# Tuning a minibinder against a Legionella protein

The target is a putative DNA-binding domain-containing protein from Legionella, and the sequence used here may be just one domain of it.

Target sequence: MKFEEVSESLQNSMLTLEPVVKPHLCQPPRGSIEDRISIYANGYYNRLEEALMDDYPVLVAIMGGSNFHNMSRNYIHAYPSSHYSLDLFGQNLSQFLFETLPYSRKPYLSEIAAFEWAQSDAITSHDADLLCEADLQKLSPEEWLNLKFYLHPSCRVIDMHWNSLMLIETPGKSQPKKLKTPQFVLIWRRQLDVLNYKLSPLEFILIQAIQSGAAFMEICDQISSKMEEKEAAAYIVQKLHFWLNSQLLVKPG

Starting binder: MSSEERREEIKKRIREMIDNGLLNLSPKTKEKLIELFDVLVENGSPFLTIYVILAFWYSSGEITEEDYKAILKFLEKVRKKMEKS

A model of the two together, with the target as the first chain:
Amino acid sequence: MKFEEVSESLQNSMLTLEPVVKPHLCQPPRGSIEDRISIYANGYYNRLEEALMDDYPVLVAIMGGSNFHNMSRNYIHAYPSSHYSLDLFGQNLSQFLFETLPYSRKPYLSEIAAFEWAQSDAITSHDADLLCEADLQKLSPEEWLNLKFYLHPSCRVIDMHWNSLMLIETPGKSQPKKLKTPQFVLIWRRQLDVLNYKLSPLEFILIQAIQSGAAFMEICDQISSKMEEKEAAAYIVQKLHFWLNSQLLVKPG
Amino acid sequence: MSSEERREEIKKRIREMIDNGLLNLSPKTKEKLIELFDVLVENGSPFLTIYVILAFWYSSGEITEEDYKAILKFLEKVRKKMEKS
Repeated sequence: MKFEEVSESLQNSMLTLEPVVKPHLCQPPRGSIEDRISIYANGYYNRLEEALMDDYPVLVAIMGGSNFHNMSRNYIHAYPSSHYSLDLFGQNLSQFLFETLPYSRKPYLSEIAAFEWAQSDAITSHDADLLCEADLQKLSPEEWLNLKFYLHPSCRVIDMHWNSLMLIETPGKSQPKKLKTPQFVLIWRRQLDVLNYKLSPLEFILIQAIQSGAAFMEICDQISSKMEEKEAAAYIVQKLHFWLNSQLLVKPG
Repeated sequence: MSSEERREEIKKRIREMIDNGLLNLSPKTKEKLIELFDVLVENGSPFLTIYVILAFWYSSGEITEEDYKAILKFLEKVRKKMEKS
């Protein structure tokens, strides 16, 4: 039997074990084999829960330690680590919170988890060659028309239907509120910092166009019916400078 | 008339309008503008692309404020003419 097969079999055995009562509340009367298996199982759950707490500190603060602990155990059963490295273990938490009672009754929990995961994911994202203003200053008109933009590999967009960004910024001080219209939050890494930015509806349309591989001419075509040309041009140029200065755009390849 | 012949006629008319309507434009800026229009006509590009590229040239210092304003007035005049036809 290969080492990977033995390790996977042991993890599966641990997942089928009954959870151990907190050690400070209940001590086994004997050092049985069952006691030793319970110690190993507690270590497994504790290690995985610690990984989740490292990835989701805002969610810990909002849910409280006890609720986060209980949620973590339910998540571990739904998404055992045998499928992923510990770095990626928490990647499904937002989806789990969205789909699973009682957490799905508080949809802002899923949105907060998505935000925190995007921050962790941004830290480990690949570096890339940044697009600079000088690169654009050299373009001929034909090169401009065919220019495609590429977002930094760390860029993520979170769709928020609740005031989740406010809950993240002021944990425990703000009440959850459903928004009348979705709020789109851009998250990316600039050098060593992970930043966030609330996208306007039009900014979201532009970001989606870039992600779908639209050339500059096609982006202009999409916007041309929404504003007068002079206003739209000023807006697009302002956004282009913002994206360049924010280090959101990278060179192809 | 073929599509290629139409585009060449449009390019010729645009160059004539630039020569007649933008007398004080610097020669370098005039060449950039003519090239821009030629490419936009060839590709069937939306009018917005003219305004965006022009605004970027200004904001990046590739053209002067005087030339930028003159071209904007010219574009507004052209656009109004096209609306009446």

The site is a helical surface formed by two stretches of the target, E133 to N146 and F216 to H241. The 85-residue binder meets it mainly with its second and third helices. Below, residues numbered above 85 belong to the target and the others to the binder.

All structures and outcomes here are computed, not measured, so real binding may differ. Each design is made from the best one so far, called the parent, and compared with it.

## 1. F47L, I53L and F56E

In binder helix 3, F47 grazes target E229, I53 rests on W144 and F216, and F56 lies among E133, L136, W144, L240 and H241. Do F47L, I53L and F56E together make a better, worse or equivalent binder?

Prediction: A far worse binder, so the parent stays. The model finds no reliable bound arrangement. Putting a charge into the largely hydrophobic surroundings of F56 is a plausible cause, but the three effects cannot be separated.

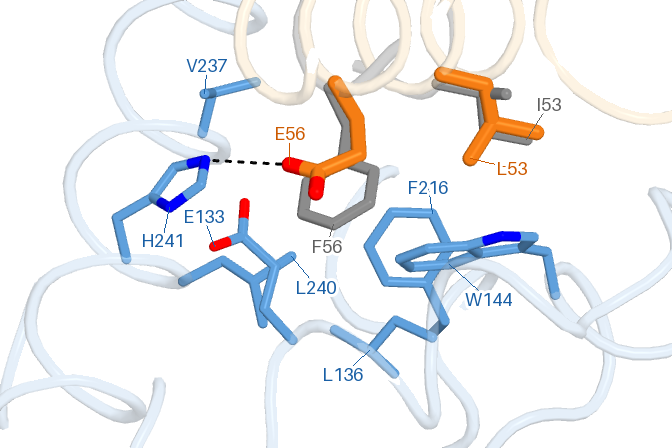
F56E and I53L near target L136, W144, F216, L240 and H241, with old side chains in gray, new ones in orange and target residues in blue. These views use one predicted model apiece and draw its polar contacts as dashes; the text counts only contacts that most of the models share.

## 2. A55L

A55, in helix 3, touches target V237. Does the binder bind worse than the parent after A55L?

Prediction: No, it binds better and becomes the parent. Leucine keeps V237 and also reaches A234, probably covering hydrophobic surface that alanine is too short to reach. This apparently outweighs a lost contact between T49 and target L145.

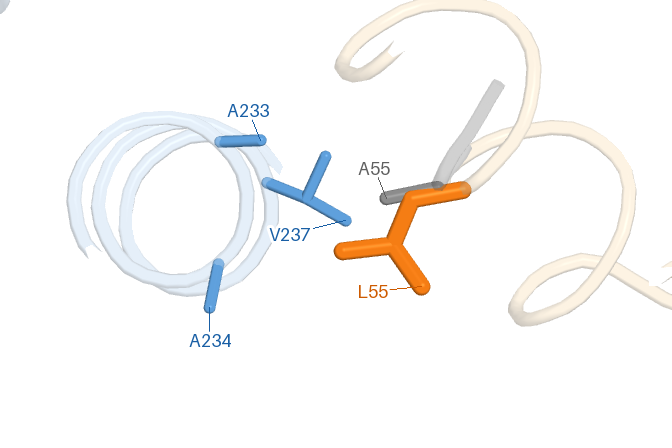
A55L beside target A233, A234 and V237.

## 3. V39A

V39, in helix 2, sits against target P141, E142 and L145. If the binder carried V39A, would its binding get stronger?

Prediction: No, it would stay about the same, and the parent is kept. Alanine gives up L145, but binder S45 and T49 now touch that residue, and N43 forms a hydrogen bond to E142. These gains seem to offset the loss.

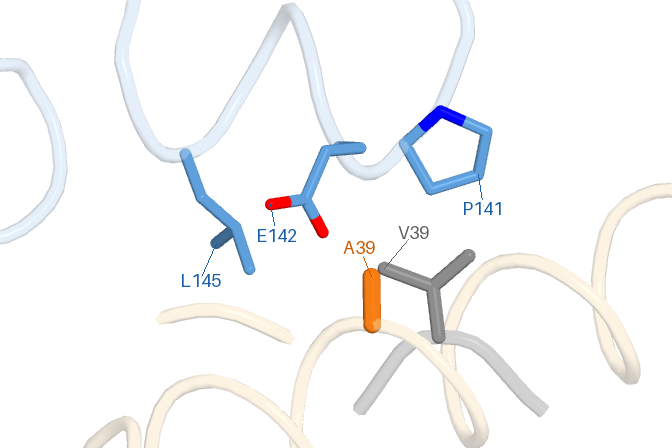
V39A beside target P141, E142 and L145.

## 4. L36H, I53M and R79H

L36 in helix 2 touches target P141, I53 rests on W144 and F216, and R79 in helix 4 forms a salt bridge with E229. Evaluate L36H, I53M and R79H together: better, worse or equivalent?

Prediction: Far worse, and the parent stays. No dependable complex emerges. Histidine is more polar than leucine and, being short and mostly neutral, a poor substitute for arginine, while methionine reshapes position 53. Any of these could be responsible.

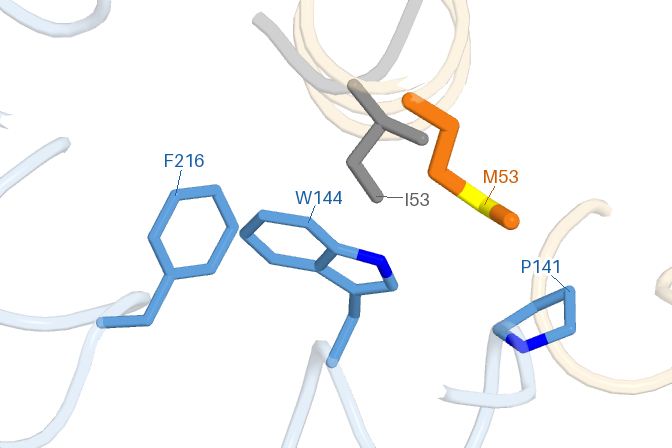
I53M, with the variant laid onto the parent's pose, near target P141, W144 and F216.

## 5. I53V

I53 lies against the aromatic rings of target W144 and F216. Is the binder worse than the parent after I53V alone?

Prediction: Yes, it binds far worse and is dropped. Valine still touches both rings, and P46 and Y51 even gain contacts with target D221 and K230, so the contacts do not explain the decline. With one carbon fewer, valine may fill the space less snugly.

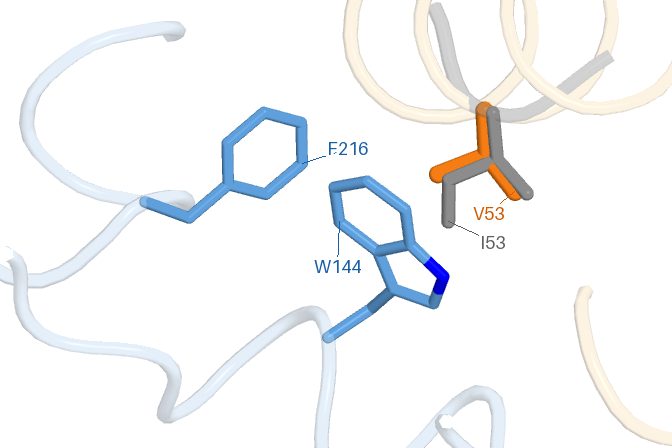
I53V beside target W144 and F216.

## 6. S60D

S60, at the end of helix 3, touches target E133 and Q137 and makes a backbone hydrogen bond to Q137. Would S60D strengthen binding?

Prediction: No, it would weaken it greatly, so serine stays. The binder cannot be placed with confidence. Repulsion between the new aspartate and E133 is a likely contributor.

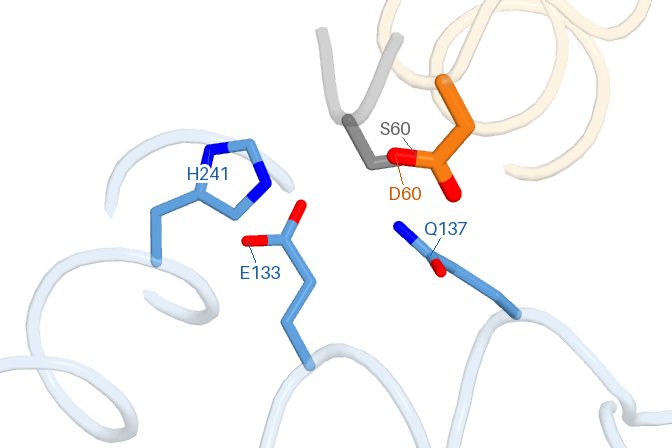
S60D near target E133, Q137 and H241.

## 7. S60H

The parent still has S60 against target E133 and Q137. Evaluate S60H: better binder, worse binder or equivalent?

Prediction: A far worse binder, also dropped. Histidine touches Q137 and hydrogen bonds to it, but leaves E133. F56 loses target H241, and E62 loses Q137. The ring may be too bulky here, unsettling its neighbours.

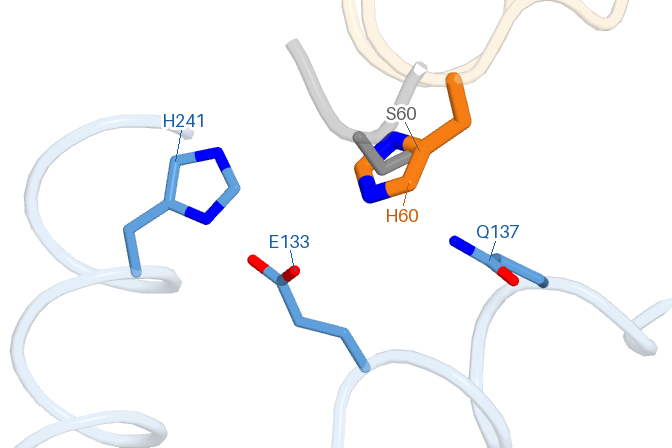
S60H near target E133, Q137 and H241.

## 8. V39A, S60T and E66D

V39 touches target P141, E142 and L145, and S60 touches E133 and Q137. E66, in helix 4, has no lasting target contact. Is the binder worse after V39A, S60T and E66D?

Prediction: No, it binds better, and all three replacements pass into the new parent. A39 again gives up L145, while S45 picks it up and N43 bonds to E142. N43 also reaches M217. T60 touches E133 but loses the contact and backbone bond with Q137, and D66 stays off the target.

V39A alone makes little difference, so the gain probably involves the others. Threonine, which keeps a hydroxyl and adds a methyl group, is a candidate, but its effect is not isolated.

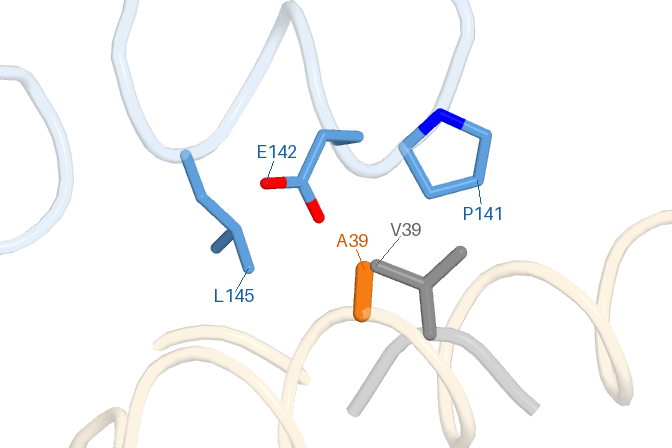
V39A beside target P141, E142 and L145.

## 9. T60N

T60 rests against target E133. If the binder carried T60N, would its binding get stronger?

Prediction: No, it would weaken, so threonine stays. Asparagine only brushes E133, Q137 and H241, and binder L40 loses L145. Since an uncharged amide also fares poorly, avoiding negative charge is not enough. The position seems to suit a compact side chain with a hydroxyl.

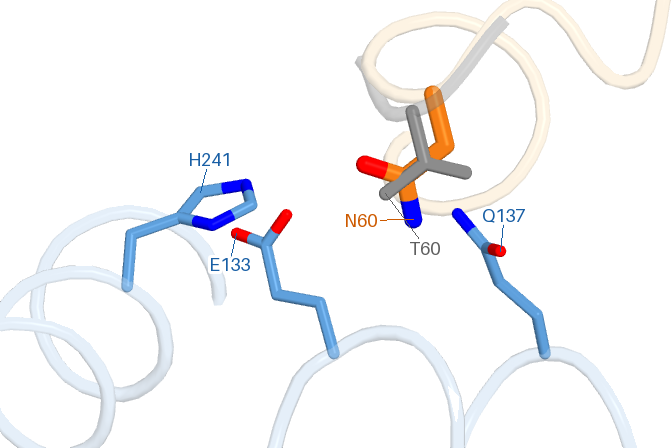
T60N near target E133, Q137 and H241.

## 10. A39L and L48M

A39 touches target P141 and E142. L48, in helix 3, lies among C220, S224, E229, A232 and A233. Evaluate A39L with L48M: better, worse or equivalent?

Prediction: Far worse, and the parent stays. Both new side chains keep the old contacts, and M48 adds I236. F56 gains V237 and T60 a backbone bond to Q137, but N43 loses its bond to E142 and its contacts with L145 and M217. The larger L39 may push N43 away, although methionine could also be at fault.

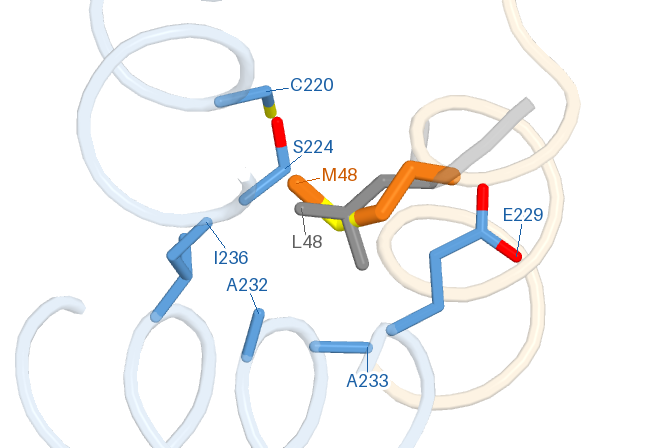
L48M among target C220, S224, E229, A232, A233 and I236.

## 11. T49L, Y51N and E62L

In helix 3, T49 touches target L145, F216, M217 and C220, and Y51 touches E229. E62, in the following loop, touches Q137. Is the binder worse after T49L, Y51N and E62L?

Prediction: No, it binds about the same, and the parent is kept. L49 loses only C220, N51 just skims E229 and A233, and L62 keeps Q137. New hydrogen bonds link the L48 backbone to E229 and T60 to Q137, while N43, S45 and P46 each lose a contact. These positions may be tolerant, or gains and losses may cancel.

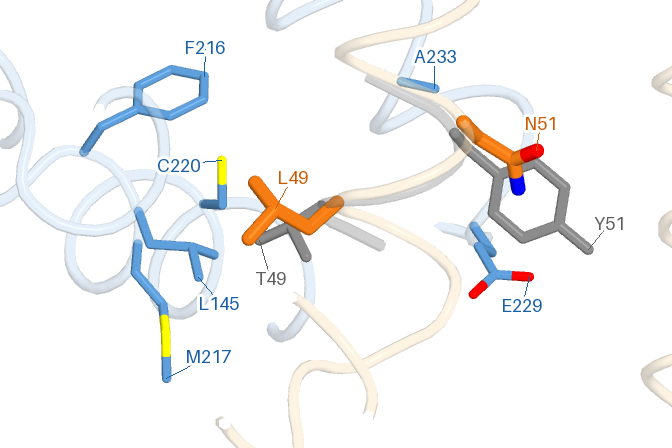
T49L and Y51N near target L145, F216, M217, C220, E229 and A233.

## 12. E76W

E76, in helix 4, makes only glancing contact with target K230. Would E76W make binding stronger?

Prediction: No, it would be far weaker, so glutamate stays. Tryptophan finds no consistent partner on the target, and the contacts do not account for so large an effect. A lost attraction to the positive K230, or disruption of the binder's own helices, is possible.

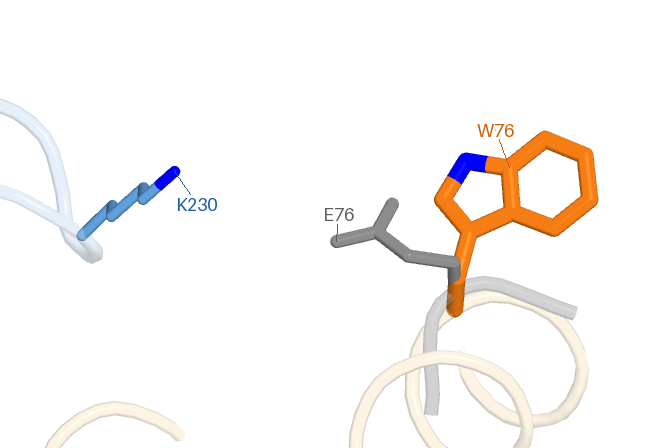
E76W near target K230.

## 13. I53R and L55S

I53 rests on target W144 and F216, and L55 covers A234 and V237. Evaluate I53R with L55S: better, worse or equivalent?

Prediction: Far worse, and neither is kept. R53 loses F216 and S55 loses A234. A39 also leaves E142, and N43 loses both its bond to E142 and its contact with M217. Each replacement puts a polar group on hydrophobic surface, so both may contribute.

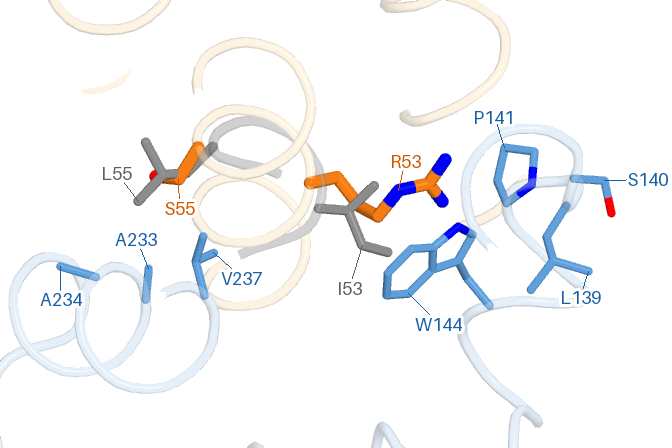
I53R and L55S near target P141, W144, A233, A234 and V237.

## 14. L48I and E62M

L48 lies among target C220, S224, E229, A232 and A233, while E62 touches Q137. Is the binder worse after L48I and E62M?

Prediction: No, it binds better, and this design becomes the parent. I48 keeps all those partners except A233, and M62 keeps Q137. Y51 gains K230, F56 gains Q137, and T60 makes a backbone bond to Q137, although L40 loses L145 and N43 loses M217. Helix 3 may sit more favorably, through isoleucine's different branching, the removal of a charge at 62, or both.

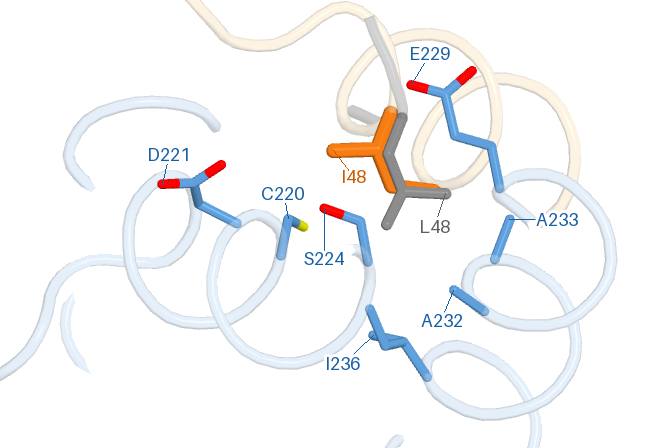
L48I near target C220, S224, E229, A232 and A233.

## 15. K73A

K73, in helix 4, makes no regular contact with the target. If the binder carried K73A, would its binding get stronger?

Prediction: No, it would stay about the same, and the parent is kept. Alanine is also clear of the target and suits a helix, which probably explains why little changes.

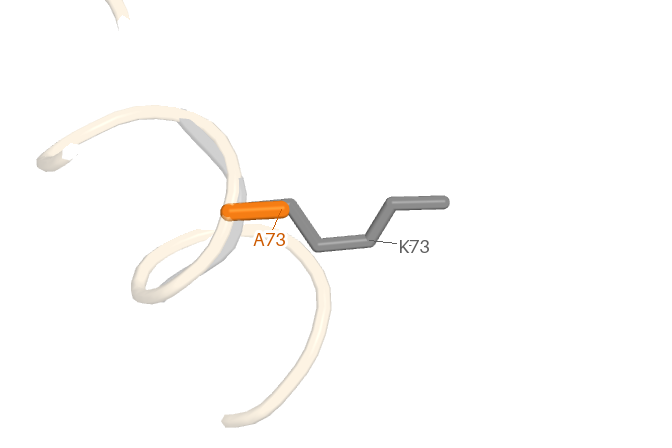
K73A, with no target residue close enough to be drawn.

## 16. I14Y

I14, in helix 1, lies away from the interface. Evaluate I14Y: better binder, worse binder or equivalent?

Prediction: Equivalent, so the parent stays. Tyrosine does not engage the target either, and the binder appears to accommodate the larger ring.

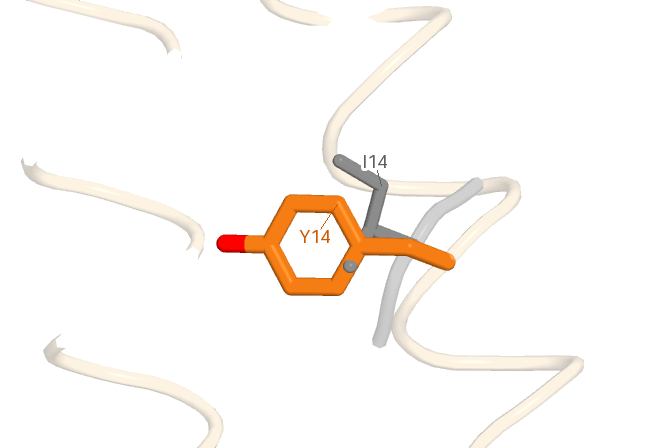
I14Y, with no target residue near enough to show.

## 17. N43H, I48L and V52S

N43, in helix 2, bonds to target E142 and touches L145. I48 touches C220, S224, E229 and A232, and V52, in helix 3, sits among F216, C220, A233 and I236. Is the binder worse after N43H, I48L and V52S?

Prediction: Yes, it binds worse and is dropped. H43 keeps the hydrogen bond and adds M217, and L48 adds A233 and I236, but S52 retains only F216. T49, Y51 and F56 each lose a contact. A small, polar serine probably leaves a hydrophobic hollow underfilled, though the other replacements may matter too.

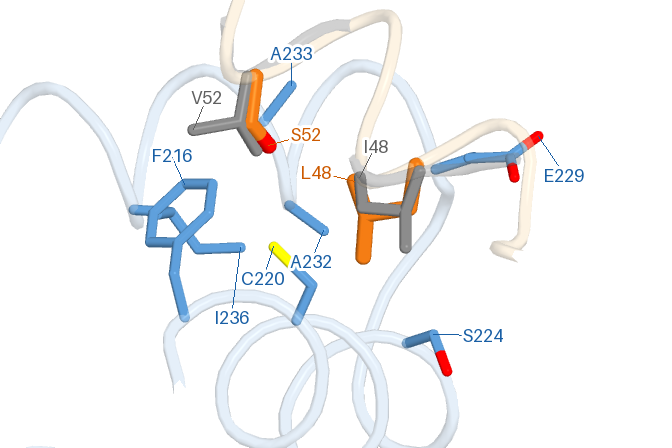
I48L and V52S near target F216, C220, S224, A233 and I236.

## 18. K32L, V52S and L72G

K32, in helix 2, grazes target P141, and V52 touches F216, C220, A233 and I236. L72, in helix 4, has no stable target contact. Would K32L, V52S and L72G strengthen binding?

Prediction: No, they would weaken it, and the parent stays. L32 still only grazes P141, G72 stays off the target, and S52 again keeps just F216. I48 gains I236 and W57 gains P141, while Y51 loses K230 and F56 loses Q137. A second decline with V52S points to that replacement, but it is never tested alone, and glycine may also destabilize helix 4.

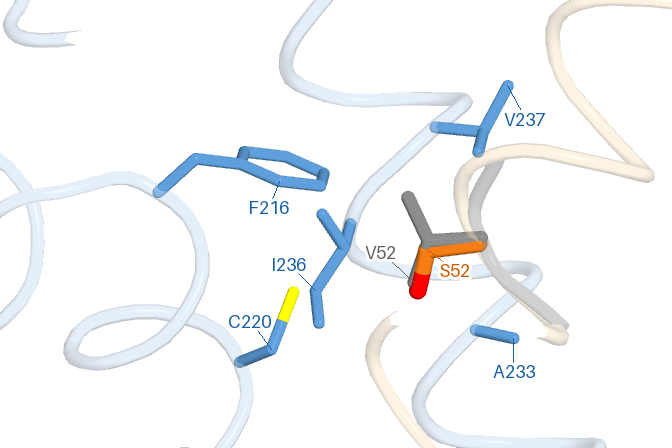
V52S near target F216, C220, A233, I236 and V237.

## The resulting binder

Design 14 is the best overall. It carries V39A, L48I, A55L, S60T, E62M and E66D, and it is predicted to bind far better than the starting binder, with a confidently modelled interface.

Final sequence: MSSEERREEIKKRIREMIDNGLLNLSPKTKEKLIELFDALVENGSPFITIYVILLFWYSTGMITEDDYKAILKFLEKVRKKMEKS

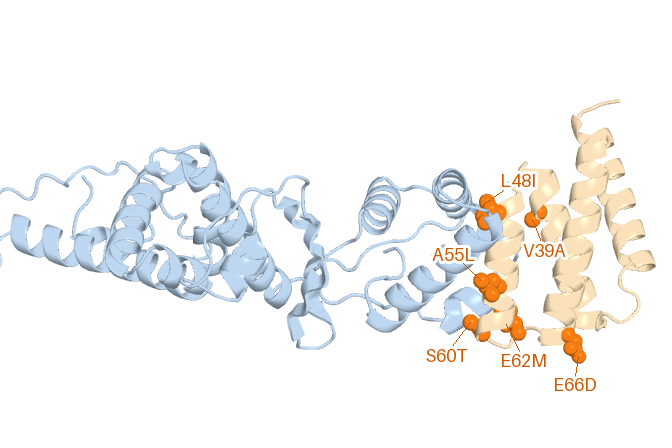
The whole final complex, with the target in pale blue, the binder in pale orange and side chains that differ from the start as orange spheres.

## What this target wants

The predictions favor a closely fitted hydrophobic face on binder helix 3. I53 lies on target W144 and F216, where even valine is a poor substitute. L55 covers A234 and V237 better than alanine does. I48 by C220 and A232, V52 by F216 and I236, and the aromatic F56 among L136, W144, L240 and H241 complete the face, though the evidence for these comes from combined replacements.

At the edges, the predictions favor threonine or serine at 60, beside target E133 and Q137, and accept alanine or valine at 39, beside P141. The best design also has hydrogen bonds from N43 to E142 and from S59 to H241, and a salt bridge from R79 to E229. Positions 14 and 73 tolerate the replacements tried.

The predictions argue against polar or charged side chains in the hydrophobic face, against aspartate, histidine or asparagine at 60, and against tryptophan at 76, even though that position hardly reaches the target.